Biochemist: The target is an archaeal flavodoxin-like domain-containing protein, with this sequence: MMCMKVLGIVAGPRKNGNTARLVKEVVKGAEEAGNETTLFYLSELDLNPLEANEDGYVYPDDGFTKLMPHLESMDAMVLGTPIYYDHVSSRAKLFIDRLYYYSKSHGAEYRKRIKDDIKFISVFTCGWDNPNVYGEVVEWLNDRMSHYWNMEVHGSLKAHGTGNNPVNENEDLLDKARVLGKSL

The starting 72-residue minibinder is: GLSPKQYKKLAQRIAREFVKASDEGKLTKAEKRRVAAIFSILAAGGQTPEELRELFAELLRIVLHEDESVLN

In silico complex, binder last:
Amino acid sequence: MMCMKVLGIVAGPRKNGNTARLVKEVVKGAEEAGNETTLFYLSELDLNPLEANEDGYVYPDDGFTKLMPHLESMDAMVLGTPIYYDHVSSRAKLFIDRLYYYSKSHGAEYRKRIKDDIKFISVFTCGWDNPNVYGEVVEWLNDRMSHYWNMEVHGSLKAHGTGNNPVNENEDLLDKARVLGKSL
Amino acid sequence: GLSPKQYKKLAQRIAREFVKASDEGKLTKAEKRRVAAIFSILAAGGQTPEELRELFAELLRIVLHEDESVLN
Repeated sequence: MMCMKVLGIVAGPRKNGNTARLVKEVVKGAEEAGNETTLFYLSELDLNPLEANEDGYVYPDDGFTKLMPHLESMDAMVLGTPIYYDHVSSRAKLFIDRLYYYSKSHGAEYRKRIKDDIKFISVFTCGWDNPNVYGEVVEWLNDRMSHYWNMEVHGSLKAHGTGNNPVNENEDLLDKARVLGKSL
Repeated sequence: GLSPKQYKKLAQRIAREFVKASDEGKLTKAEKRRVAAIFSILAAGGQTPEELRELFAELLRIVLHEDESVLN
């Protein structure tokens, strides 16, 4: 099998935070299985919201431009976000909004720049130490990526109680992350 | 026996089911550790066809509770 190109995207606020740690573990698993991996921290990109004028949406030439070659060549995406105020982070939503650039509403040629057979892993971290909350956020993200981009959901990870149980100390969770990454 | 593509698809299925089973509390600590170890062995490569069959047979038993007949 030809190796896959795996794009990791961290929508958390810090490179050394729980979200980053969990995404990095998935990506490490993919790399150890022989795949080509790239990792971006959205907090380090100058990523601006969509603008609009009388002629339609305006897509800023900013940090999103650095993502575009990777978005257009990836075979798998690992997207990690903290859950803030009961949903994906504003940074994650901003990234998702900017994917509208590739919407088929701009023409089939824009949509064709994103592959149709991308595998998707979603990663969530939350401070609430209850494994039974936020399933609807996981389902929302997975459903939207599948619906708009035909991504095949390969799996999801959700860390709970990260204040008292940091991802870096959660062996079971890190094992799950590595297995998902190695199986891409 | 299975082709490399068939083994790849089986590994993908087993990984997803492993995460689900682990989240649902259906696996012991020893089982979780063993599954993780097998995936590390598979990632390192270099297995003979018989070694692959044995590793996947064990994954099927642990994660899916299936016998090895699917590997025939």

Where does it sit?

Structural biologist: Its first two helices lie against the target's C-terminal helix, Asp172 to Ser183, and nearby residues including His154 and Ala33. All structures and binding outcomes here are computed rather than measured. Each design edits the template, meaning the best binder so far.

Biochemist: What would you expect Ala37Glu with Ile41Lys to do to binding?

Structural biologist: Strengthen it, the predictions say, so this becomes the template. Neither helix 2 position touches the target steadily, before or after. Binder Phe39 gains contact with target Ser183, but nothing direct explains the improvement.

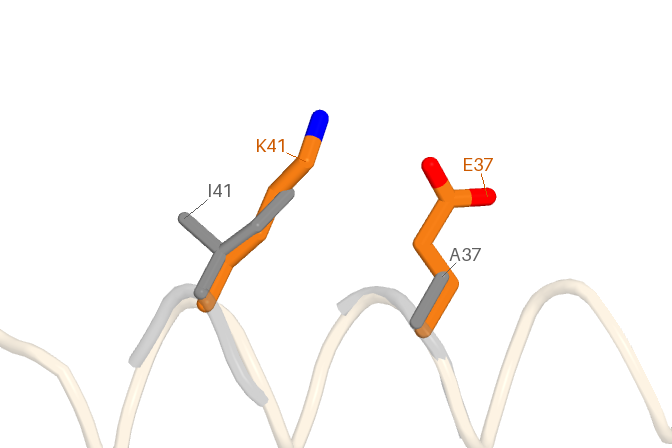
Ala37Glu and Ile41Lys, with old side chains gray and new ones orange; target residues, blue in close-ups, are too distant to appear. Only one of the repeated predictions is pictured each time, with dashes for its possible hydrogen bonds; some don't hold up in repeat predictions, and the text doesn't count them.

Biochemist: Do Ala36Tyr, Phe39Leu, Ser40Glu and Ala43Tyr together improve binding?

Structural biologist: No, predicted binding is far worse. The original residues meet target Asp175, Val179, Lys182, Ser183 and Ala33. The edited binder cannot be placed reliably, so the cause is unclear.

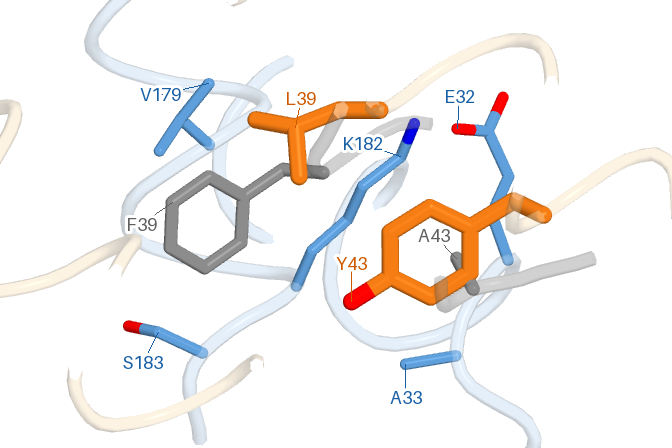
Ala43Tyr and Phe39Leu with target Glu32, Ala33, Val179, Lys182 and Ser183.

Biochemist: True or false: Phe39Tyr makes a weaker binder.

Structural biologist: False, it is predicted to be stronger, and the edit is kept. Both rings rest against target Val179 and Ser183, so the contacts leave the gain unexplained. The hydroxyl may suit a partly exposed position.

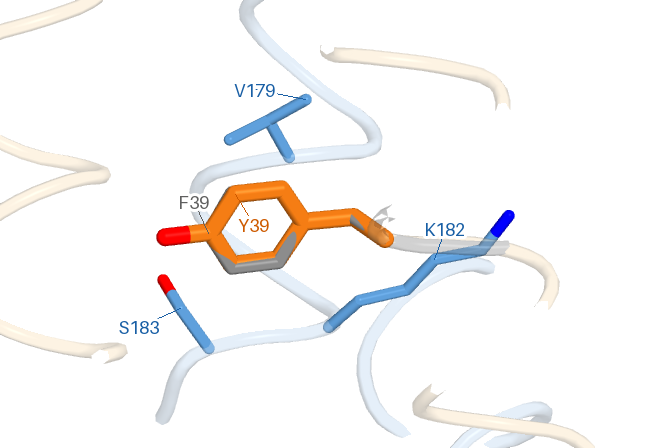
Phe39Tyr with target Val179, Lys182 and Ser183.

Biochemist: Will the target be bound less tightly after Lys32His and Tyr39Trp?

Structural biologist: Yes, far less tightly in the model. Binder His32 trades a salt bridge to target Asp172 for a backbone hydrogen bond and also touches target Asp175. Trp39 adds target Lys182, while binder Ala43 loses target Ala33. The template stands.

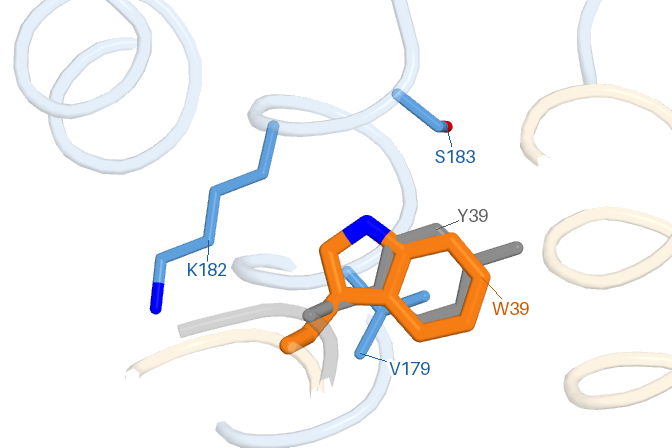
Tyr39Trp with target Val179, Lys182 and Ser183.

Biochemist: Would skipping the design with Ala11Ser, Ala36Val, Ser40Asp and Leu52Lys mean missing a better binder?

Structural biologist: Yes, it is predicted to bind better, and all four edits enter the template. Asp40 replaces a hydrogen bond to target Lys182 with salt bridges to both Arg178 and Lys182. Val36 still meets target Asp175, Ser11 still only grazes target Ser183, and position 52, in helix 3, makes no lasting contact. Charge pairing plausibly helps, but no design isolates it.

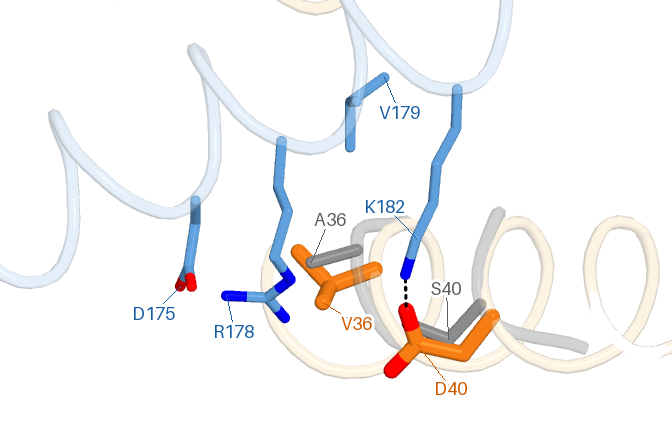
Ala36Val and Ser40Asp with target Asp175, Arg178, Val179 and Lys182.

Biochemist: How do Asp23Ser and Lys32Arg affect the bound state?

Structural biologist: It is predicted to be destabilised. Arg32 keeps the salt bridge to target Asp172, but Ser23, in helix 1, offers target Lys176 only a hydrogen bond where aspartate paired charges. That loss may be the cost.

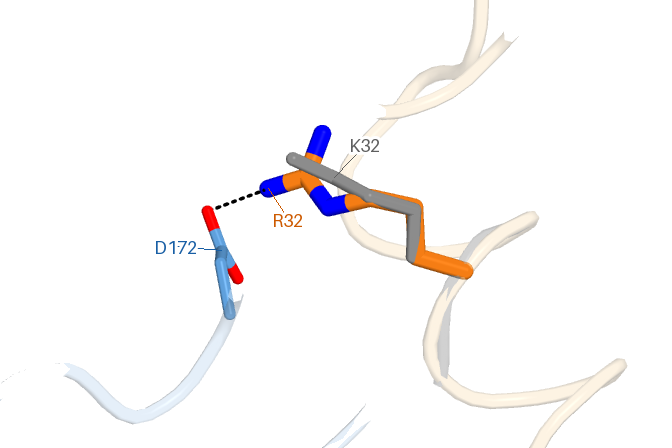
Lys32Arg with target Asp172.

Biochemist: What should Gln12Leu do to binding strength?

Structural biologist: Weaken it, according to the model. This helix 1 glutamine lies against target His154; leucine also reaches target Lys119, Ser183 and Leu184. The added contacts don't explain the decline, though this largely polar spot may prefer a polar side chain.

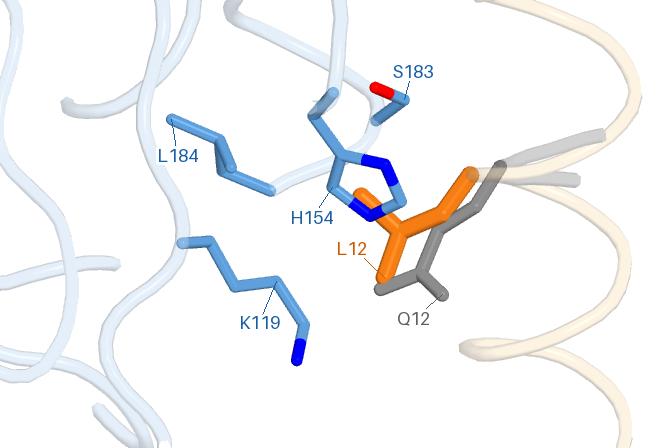
Gln12Leu with target Lys119, His154, Ser183 and Leu184.

Biochemist: Does Ala43Met improve binding?

Structural biologist: No, computed binding is much worse. Alanine, in helix 2, nestles against target Ala33 and Lys182. Methionine keeps Lys182 but exchanges Ala33 for target Glu32, suggesting too little room for a long side chain.

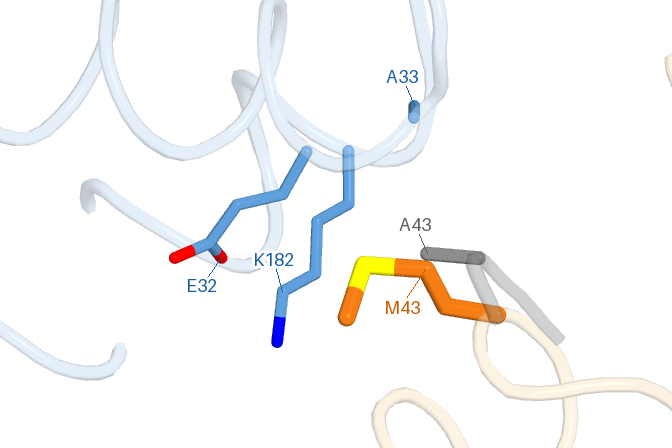
Ala43Met with target Glu32, Ala33 and Lys182.

Biochemist: True or false: Tyr39Trp alone weakens binding.

Structural biologist: True, and the predicted loss is large. The template's tyrosine touches target Val179, and tryptophan adds Lys182 and Ser183. The larger ring perhaps disturbs how the helices sit together, which would also fit its earlier pairing with Lys32His.

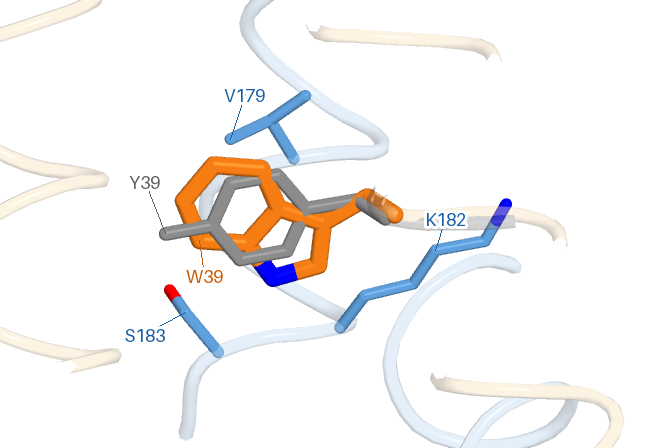
Tyr39Trp with target Val179, Lys182 and Ser183.

Biochemist: Will the target be held less tightly after Arg16Tyr, Lys32Ala, Val36Arg and Asp40Asn?

Structural biologist: Yes, predicted affinity falls sharply. Tyr16 keeps target His154 and adds Gly155, and Arg36 gains a salt bridge to target Asp175. However, Ala32 loses target Asp172, and Asn40 keeps only a hydrogen bond to target Lys182. The lost charge pairs may outweigh the new one.

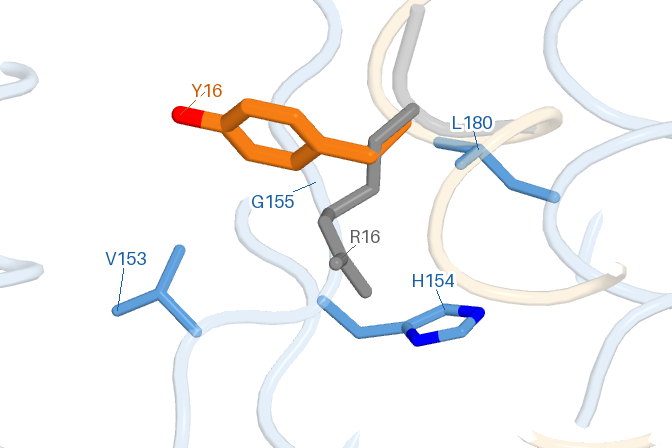
Arg16Tyr with target Val153, His154, Gly155 and Leu180.

Biochemist: Would leaving out Val19Tyr mean missing a better binder?

Structural biologist: No, modelled binding declines steeply. Valine, in helix 1, sits against target Lys176 and Leu180. With tyrosine no dependable arrangement emerges, possibly because the ring is too bulky.

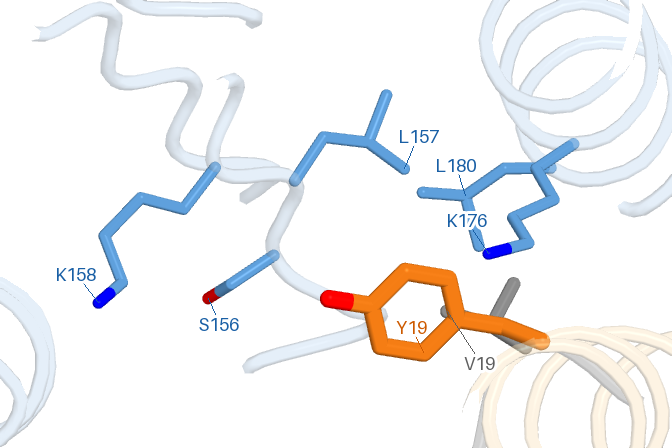
Val19Tyr with target Leu157, Lys176 and Leu180.

Biochemist: How would you characterise the impact of Val19Glu on the bound state?

Structural biologist: It is greatly destabilised in the prediction, and the binder's placement is again uncertain. Replacing valine's nonpolar contact with a charge beside target Leu180 is probably costly, even with target Lys176 nearby.

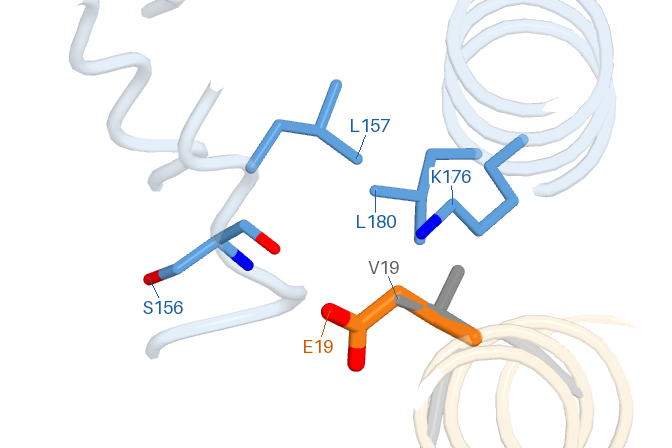
Val19Glu with target Ser156, Leu157, Lys176 and Leu180.

Biochemist: What do you expect from Arg16Ser, Val19Asp, Lys32Asn and Ala43Asn?

Structural biologist: Much weaker predicted binding. The template residues touch target His154, Lys176, Leu180, Asp172, Ala33 and Lys182, but the new complex is too uncertain to read. A charge at binder position 19 is one suspect among the four edits.

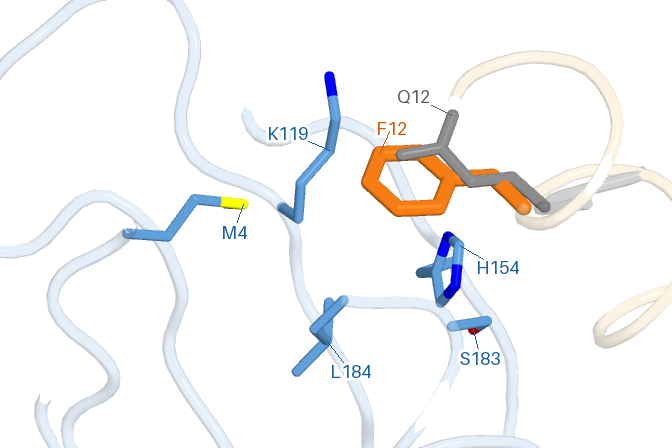
Gln12Phe with target Lys119, His154, Ser183 and Leu184.

Biochemist: Taking Gln12Phe, Tyr39Phe, Asp40Pro and Ala43Val, which comes just before that design in the series, does binding improve?

Structural biologist: No, it is predicted to be far worse. Phe12 spreads beyond target His154 much as leucine does, while Phe39 and Val43 keep their partners. Pro40 gives up the salt bridges to target Arg178 and Lys182 and may distort helix 2. Neither this design nor the Val19Asp combination changes the template.

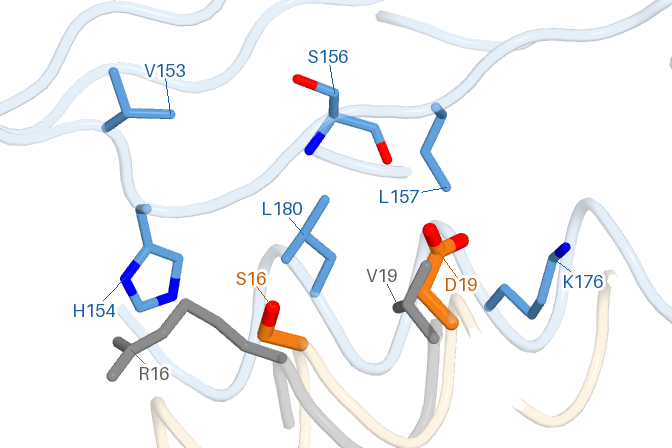
Val19Asp and Arg16Ser with target His154, Leu157, Lys176 and Leu180.

Biochemist: True or false: Gln12Tyr, Val19Ile, Lys32Arg and Ala43Met make a weaker binder.

Structural biologist: True, far weaker by prediction. Tyr12 keeps target His154, Arg32 keeps target Asp172, and Ile19 swaps target Leu180 for Leu157. Met43 loses target Lys182, and binder Asp40 lies near the like-charged target Glu32. Methionine probably contributes, given its effect alone.

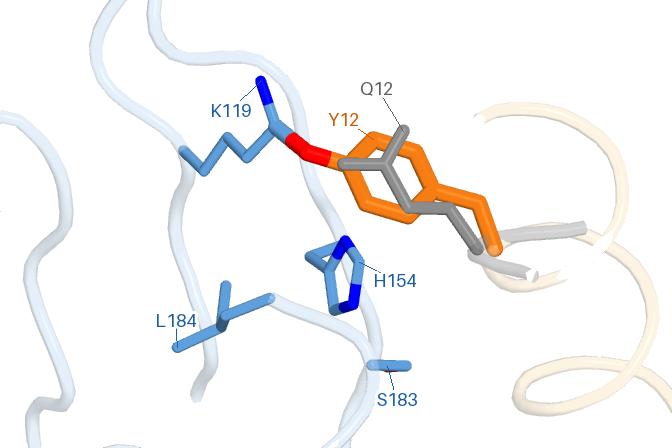
Gln12Tyr with target Lys119, His154, Ser183 and Leu184.

Biochemist: Which design is best overall?

Structural biologist: The one carrying Ala11Ser, Ala36Val, Ala37Glu, Phe39Tyr, Ser40Asp, Ile41Lys and Leu52Lys. It has a confidently modelled interface and is predicted to bind far better than the start: GLSPKQYKKLSQRIAREFVKASDEGKLTKAEKRRVVEIYDKLAAGGQTPEEKRELFAELLRIVLHEDESVLN

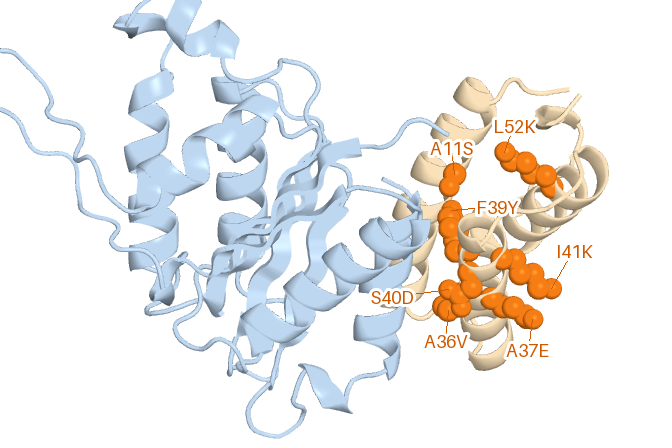
The final complex, with the target pale blue, the binder pale orange and side chains changed from the start as orange spheres.

Biochemist: What does this target want from a binder?

Structural biologist: The predictions favor a snug, mostly nonpolar centre: compact Val19 against target Lys176 and Leu180, the rings of Phe18 and Tyr39 on target Val179, and small Ala43 beside target Ala33. Around it they favor matched charges, with binder Asp23 facing target Lys176, Lys32 facing target Asp172, and Asp40 facing target Arg178 and Lys182, although that evidence comes from combined edits. Polar Gln12 and Arg16 cover target His154.

On the binder, they disfavor tyrosine or an acid at 19, tryptophan at 39, methionine at 43, leucine at 12, and combinations that remove those salt bridges. Touching more of the target does not by itself improve predicted binding.